Tuning a helical minibinder against a DUF4177 protein

The starting design is an 85-residue minibinder that rests three helices against its target, a DUF4177 domain-containing protein from Bacillota. All structures and outcomes here are model predictions, and none has been tested experimentally.

Target sequence: MKQYKAVAGPKNFSVAKGDSQAAFDTFAEIINREATEGWEYHSMENISVTENPGCTQKPFTINYYMLIFVRDI

Starting design: SEDEEERREVRELAREVERDAREIIRRNPSSAEFVLHMANLFESQARSQERNLADEDEPGRRAARRNVRTLRTLAGHFRKAYDSA

In silico complex, binder last:
């Protein structure tokens, strides 16, 4: 039987403009931390969330990358 | 020159990132797919910046060309780590 967990990356993550090493380091750190106790990396997913702040303000979208881990129970 | 120094720095970064990618795969073999995904993200970003060069002034175009080269170099080194896993 499989169990899953999801770990969010930083909001508004970007690989542009000299942040390439920081991008890799951020996700590598999460994998090294979370892939313990039988957990293994499964996938990386892009998640978009639209926020509605109120009746007088425009909705906006926030993007996240989520790392999905899997483990046998 | 600044260009030569920057290219040297990028090569050093690429070797470091390749070493770290090999190590994450060694610790967590399933993470080879993460390394490949990072290569694809970097290449995708490089293509996007190339498409948008006409929208930049000259300093912006020079900066974008340098960043495209860096992203593709890193993507290549990620793929090299993936292929050797």
């Amino acid at each position: 039987m499989k169990q899953y967990k999801a770990v969010a990356g930083p909001k508004n993550f970007s690989v542009a403009k000299g942040d390439s090493q920081a991008a890799f380091d951020t996700f590598a750190e999460i994998i090294n931390r979370e892939a313990t106790e039988g957990w293994e990396y499964h996938s990386m997913e892009n998640i978009s969330v639209t926020e509605n702040p109120g009746c007088t303000q425009k909705p906006f979208t926030i993007n996240y990358y989520m790392l999905i881990f899997v483990r046998d129970i | 020159s600044e260009d030569e120094e920057e290219r040297r720095e990028v090569r050093e970064l690429a070797r470091e990132v390749e070493r770290d990618a090999r190590e994450i795969i060694r610790r967590n073999p399933s993470s080879a797919e993460f390394v490949l995904h990072m290569a694809n993200l970097f290449e995708s970003q490089a293509r996007s910046q190339e498409r948008n060069l006409a929208d930049e002034d000259e300093p912006g175009r020079r900066a974008a060309r340098r960043n495209v080269r860096t992203l593709r170099t890193l993507a290549g080194h990620f793929r090299k780590a993936y292929d050797s896993a």

The binder's Ala21, Phe34, Met38 and Phe78 gather around Phe24 on a target helix. Its second helix also reaches the target's strands at Tyr41, Met44 and Tyr65, and a loop at Val15 and Ala16. Each trial is made on the best design so far, the incumbent, and compared with it.

What does Gln45→Leu do? The binder's Gln45, in the second helix, lies against the target's loop residues Val15 and Ala16.

Result: The change is predicted to destabilize the complex. The variant has no reliable pose, so its contacts are unknown. Leucine might seem suited to these nonpolar neighbors, but a loop also exposes polar backbone, which glutamine may suit better.

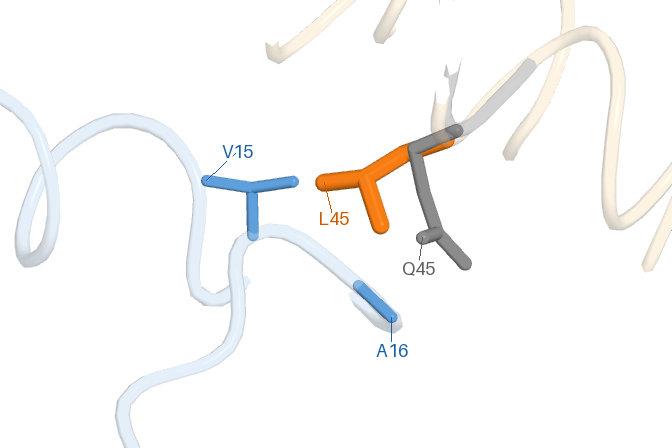
Gln45→Leu laid onto the earlier pose near target Val15 and Ala16, with the old side chain gray, the new one orange and target residues blue. Only one of the repeated predictions is pictured each time, with dashes for its possible hydrogen bonds; the text follows the consensus of the predictions, so the two can differ.

How about Gln45→Arg, which puts a long, positively charged side chain against the same Val15 and Ala16?

Result: Arginine comes out behind in the prediction, again without a dependable pose. Polarity alone is evidently not enough, so glutamine's size and neutrality may both matter.

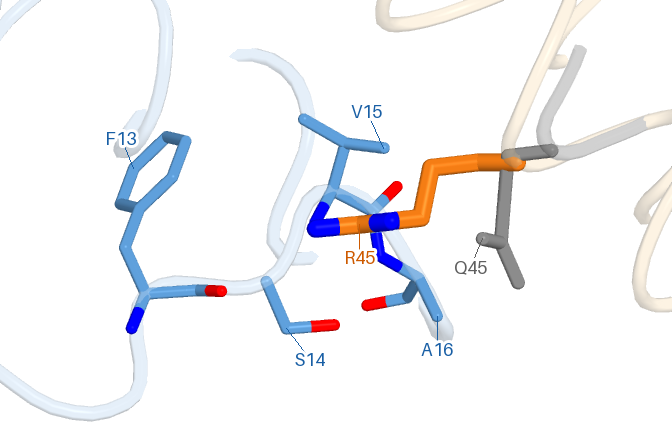
Gln45→Arg overlaid on the earlier pose, beside target Phe13, Ser14, Val15 and Ala16.

What happens with Asn67→Arg? In the binder's third helix, Asn67 makes a hydrogen bond to the backbone of target Gly18.

Result: The variant is a poorer predicted binder, and its placement is uncertain. A short amide may fit beside this loop more easily than a long, flexible arginine.

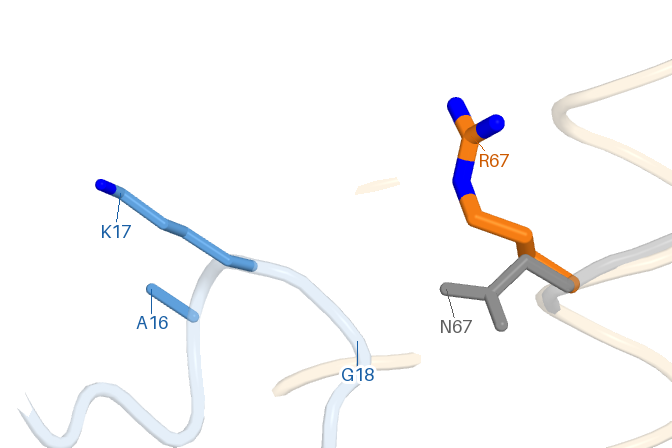
Asn67→Arg near target Ala16, Lys17 and Gly18.

What comes of pairing Arg27→Leu with Phe34→Tyr? Arg27, at the end of the binder's first helix, only grazes target Asn32. Phe34, in the second, nestles among the target's Phe24, Phe27, Ile31, Tyr41 and Met44.

Result: This is a large predicted loss, with no trustworthy pose. Burying tyrosine's hydroxyl in a mostly nonpolar pocket could be costly, but the removal of arginine may also contribute.

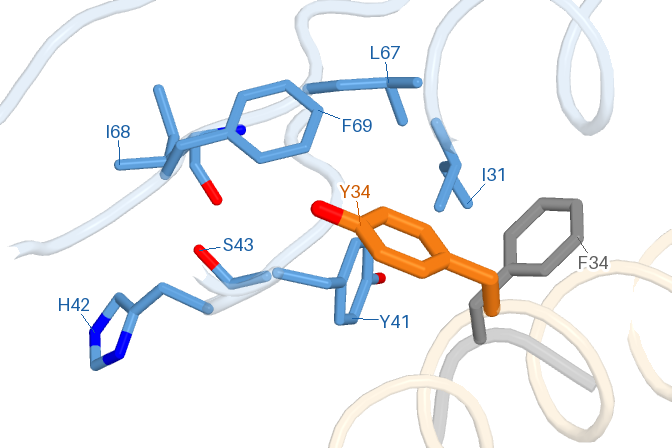
Phe34→Tyr placed on the earlier pose, with target residues including Ile31, Tyr41 and Leu67.

How does Phe34→Leu fare alongside Leu71→Ile? The first change replaces the ring in that pocket. The second reshapes a third-helix residue that brushes target Val15 and Ser20.

Result: The pair is predicted to be damaging, and the binding arrangement is unresolved. Leucine may underfill the pocket, though isoleucine, which is less comfortable in helices, could share the blame.

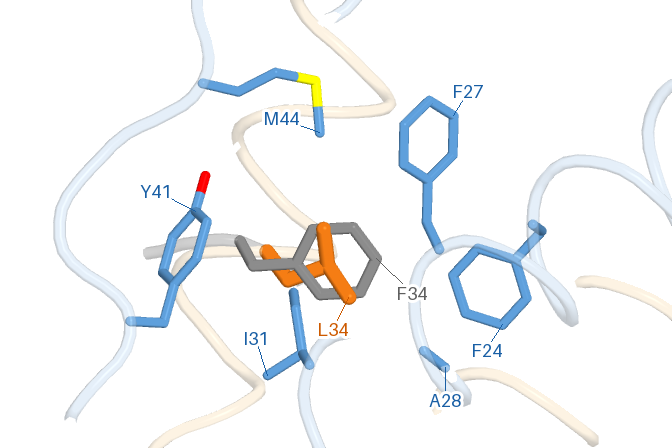
Phe34→Leu among target Phe24, Phe27, Ile31, Tyr41 and Met44.

And Phe34→Gln by itself, setting a polar amide where the ring meets target Phe24, Phe27 and their neighbors?

Result: The prediction puts it behind the incumbent and offers no firm pose. With only one change, the loss belongs to position 34. The likely reason is that glutamine supplies less nonpolar surface and needs hydrogen bond partners that such a pocket rarely offers.

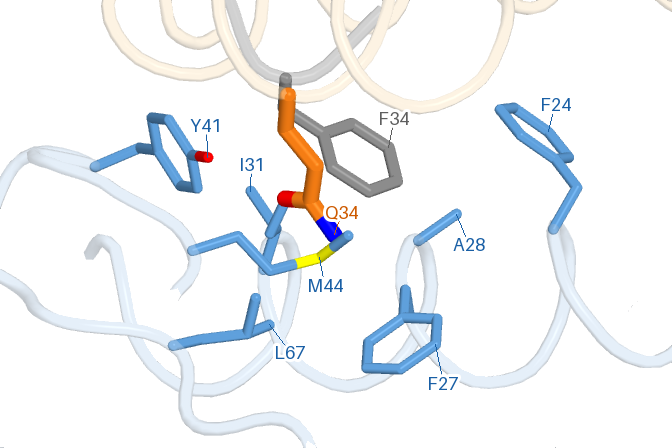
Phe34→Gln superimposed on the earlier pose, amid target Phe24, Phe27, Ile31, Tyr41 and Met44.

What is the effect of His37→Phe? The binder's His37, a helical turn beyond Phe34, leans on Met44 in a target strand.

Result: Phenylalanine is predicted to destabilize the complex. Aromatic rings often pair well with methionine, but this variant cannot be placed with confidence. The site may prefer a smaller or more polar group.

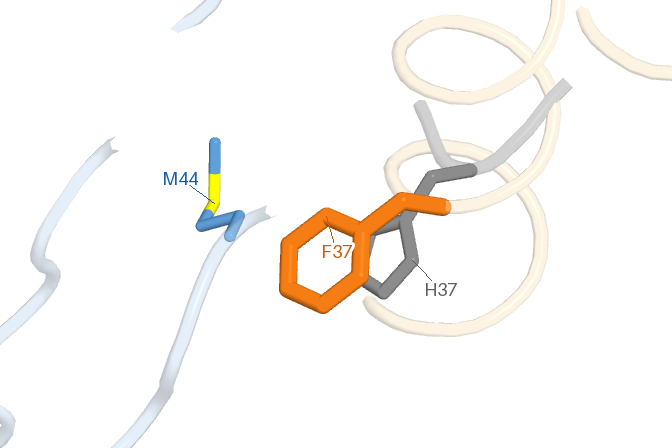
His37→Phe next to target Met44.

Where does Ala21→Met lead? Ala21, in the binder's first helix, touches target Phe24 with just a methyl group.

Result: It leads to a predicted loss and an uncertain pose. Several binder side chains already surround Phe24, so methionine may have too little room.

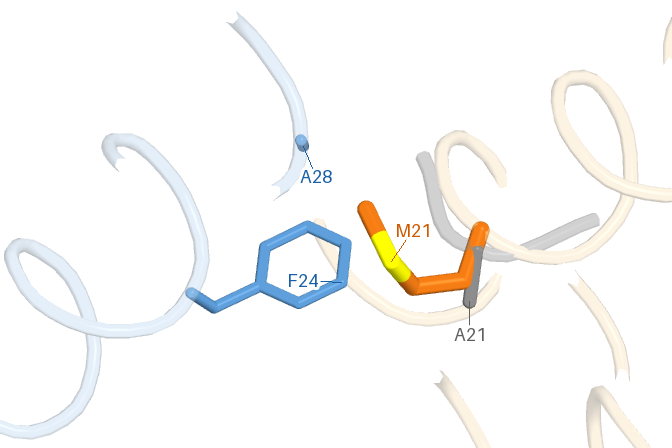
Ala21→Met laid onto the earlier pose, near target Phe24 and Ala28.

What about Ser30→Asn? At the start of the binder's second helix, Ser30 forms a hydrogen bond with the backbone of target Tyr41.

Result: Asparagine makes a poorer predicted binder, with no reliable structure to inspect. It can form hydrogen bonds too, but its longer reach may not match the spacing to this strand.

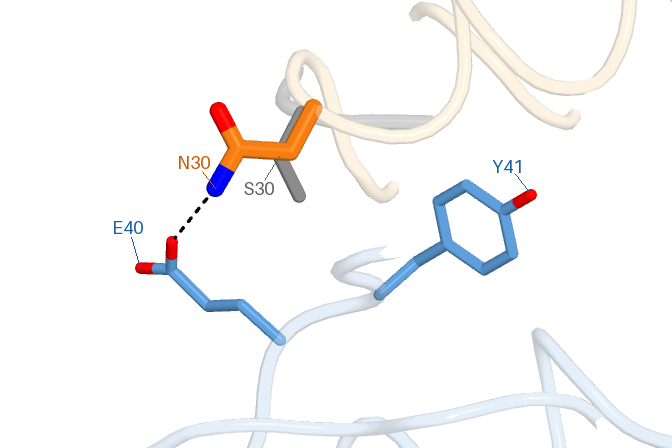
Ser30→Asn beside target Glu40 and Tyr41.

What if Phe34→Leu is combined with Phe42→Ile? Both changes remove second-helix rings, one from the pocket lined by target Phe24 and Phe27, the other from against Val15 and Ser20.

Result: The combination is predicted to be damaging, and no clear pose emerges. Lost packing is a plausible cause, although the cost cannot be divided between the two positions.

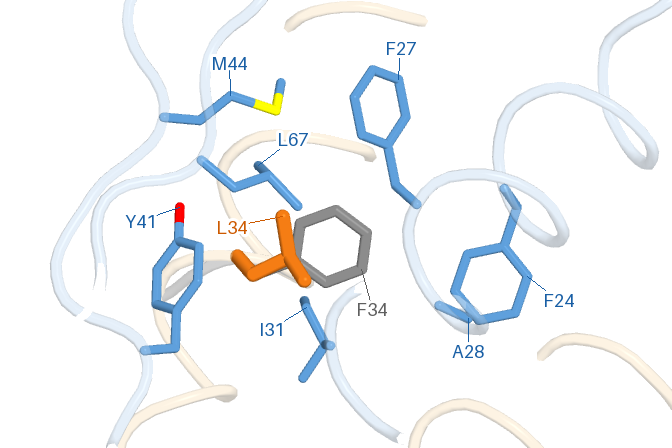
Phe34→Leu overlaid on the earlier pose, with target residues including Phe24, Phe27 and Met44.

How does Ala21→Leu compare, bringing a branched side chain to the binder's contact with target Phe24?

Result: Leucine comes out behind in the prediction, also without a settled pose. Since methionine loses here as well, crowding is the simplest inference. The starting design remains the incumbent.

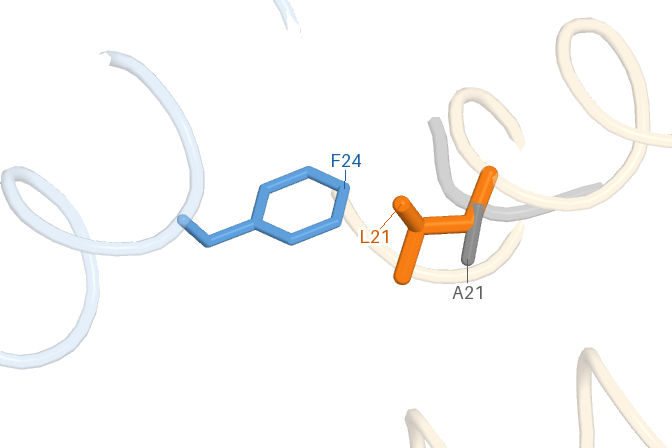
Ala21→Leu set on the earlier pose, facing target Phe24.

What does Phe78→Leu bring? Phe78 extends from the binder's third helix to press on target Phe24.

Result: The change is predicted to stabilize the complex by a large margin, and this variant becomes the incumbent. Leu78 still contacts Phe24. Elsewhere, binder Val17 now meets Phe24 and Met38 reaches target Phe27, while binder Asp20 loses its contact with Phe24. A smaller nonpolar residue probably lets the helices settle more closely around the target's ring.

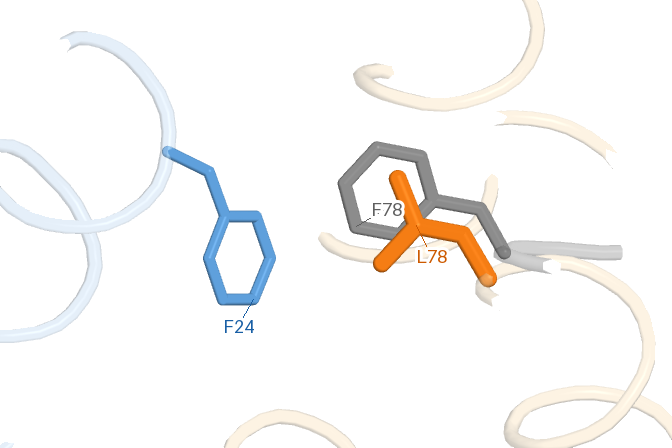
Phe78→Leu against target Phe24.

With Leu78 in place, what does Gln45→Trp do? In this incumbent, Gln45 rests on target Val15.

Result: Tryptophan is a far poorer predicted binder. It keeps Val15 and reaches target Phe13, and binder Ser31 picks up Ile31, so the added contacts do not explain the loss. Given the leucine and arginine results, this loop may favor a modestly sized, neutral polar neighbor.

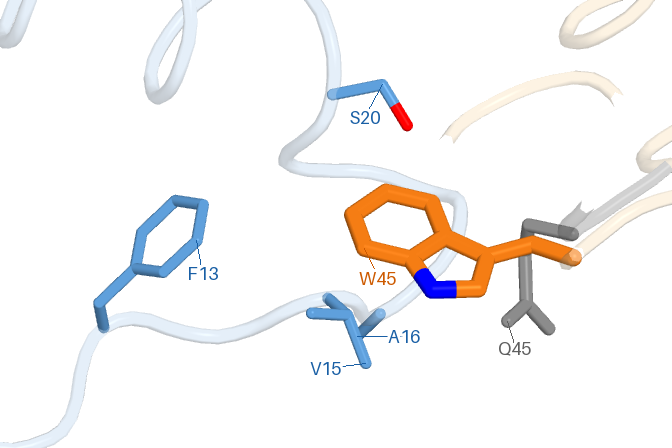
Gln45→Trp with target Phe13, Val15, Ala16 and Ser20.

How do Leu13→Arg and Val17→Ala work together? Both are in the binder's first helix, where Leu13 lies on target Gln21 and Val17 on Phe24.

Result: The pair is predicted to be tolerated, leaving things about level, and the incumbent stays. Arg13 keeps the packing against Gln21 and adds hydrogen bonding to it, while Ala17 still touches Phe24. Binder Phe34 gains target Ala28, and Phe42 gains Phe24. The new bonding might offset the smaller side chain at 17, or both changes might matter little.

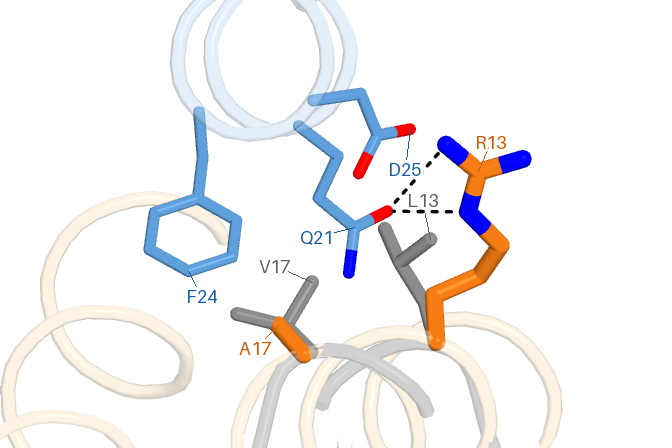
Leu13→Arg and Val17→Ala near target Gln21, Phe24 and Asp25.

What follows from Glu33→Tyr with Asn67→Leu? In the incumbent, Glu33 of the second helix skims target Tyr41, and Asn67 has only a faint contact with Ala16.

Result: The variant falls behind in the prediction. Tyr33 still only skims Tyr41, Leu67 brushes Ala16 and Gly18, and binder Met38 loses target Phe27. Both changes probably add nonpolar surface without burying it, though neither is tested alone.

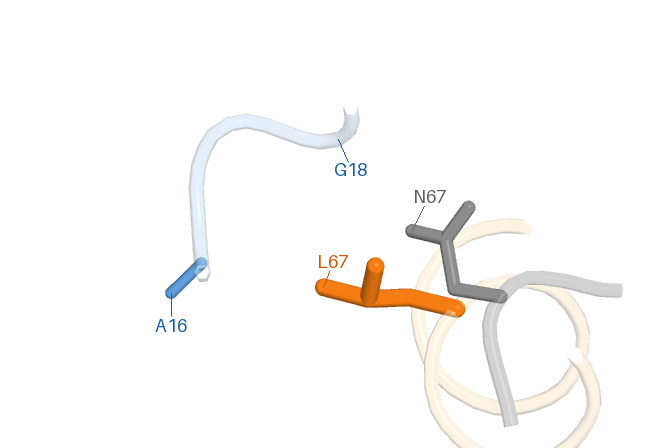
Asn67→Leu beside target Ala16 and Gly18.

What happens with His37→Asp, which swaps the binder's ring against target Met44 for a short acidic group?

Result: Aspartate is predicted to be advantageous and joins Leu78 in the new incumbent. Asp37 packs against target Tyr41 and forms a hydrogen bond with it. Binder Asn28 gains a hydrogen bond to the backbone of Ala35, Ser30 meets Glu40, and Asp20 returns to Phe24. A compact hydrogen bond acceptor seems to suit this spot, which would also account for the loss with phenylalanine.

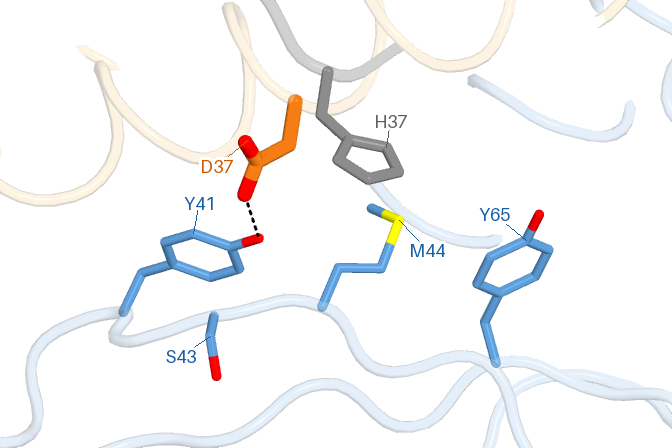
His37→Asp with target Tyr41, Ser43, Met44 and Tyr65.

What is the effect of Gln49→Glu together with Leu74→Phe? Gln49, in the binder's second helix, hardly reaches target Ala16, and Leu74, in the third, only grazes Ser20.

Result: The pair brings a predicted gain, and both changes are kept. Glu49 stays marginal, whereas Phe74 lies against Ser20 and Gln21. Binder Arg27 gains a hydrogen bond to target Asn32, Phe42 meets Ala23 and Gln45 regains Ala16, while Asp20 leaves Phe24 again. The larger ring plausibly fills a gap, but a contribution from Glu49 cannot be excluded.

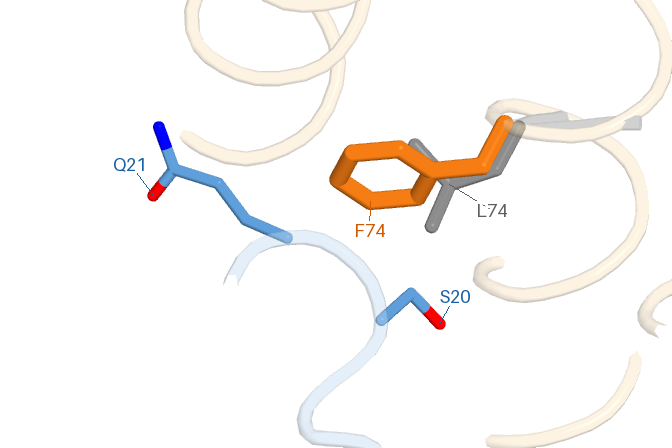
Leu74→Phe against target Ser20 and Gln21.

This last incumbent is the best design overall, carrying His37→Asp, Gln49→Glu, Leu74→Phe and Phe78→Leu. It is a far better predicted binder than the starting design, and its interface is modelled with confidence.

Final design: SEDEEERREVRELAREVERDAREIIRRNPSSAEFVLDMANLFESQARSEERNLADEDEPGRRAARRNVRTLRTFAGHLRKAYDSA

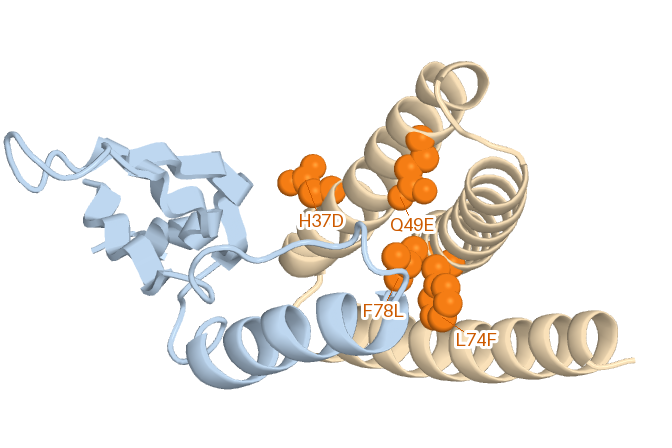
The final complex, with the target pale blue, the binder pale orange and the side chains that differ from the start as orange spheres.

The predictions favor a carefully sized nonpolar core around the target's Phe24 and Phe27. Binder Phe34 has the broadest reach, supported by Met38, and every variant replacing it loses ground. Near Phe24, leucine is strongly preferred to phenylalanine at binder position 78, and alanine to larger residues at 21, at least while Phe78 is present. Toward target Val15, Ser20 and Gln21, the best design uses Leu41, Phe42 and Phe74, the last tested only together with Glu49.

Around that core, the predictions favor compact polar side chains on the binder: Ser30 for the backbone of target Tyr41, Asp37 for a further hydrogen bond to that residue, and Gln45 beside the Val15 loop. Arg27 and Asn28 add hydrogen bonds at the rim, while positions 13 and 17 accept the one paired change tried. The predictions argue against crowding Phe24, putting polar groups into the Phe34 pocket, and placing bulkier or greasier residues at binder positions 37, 45 and 67.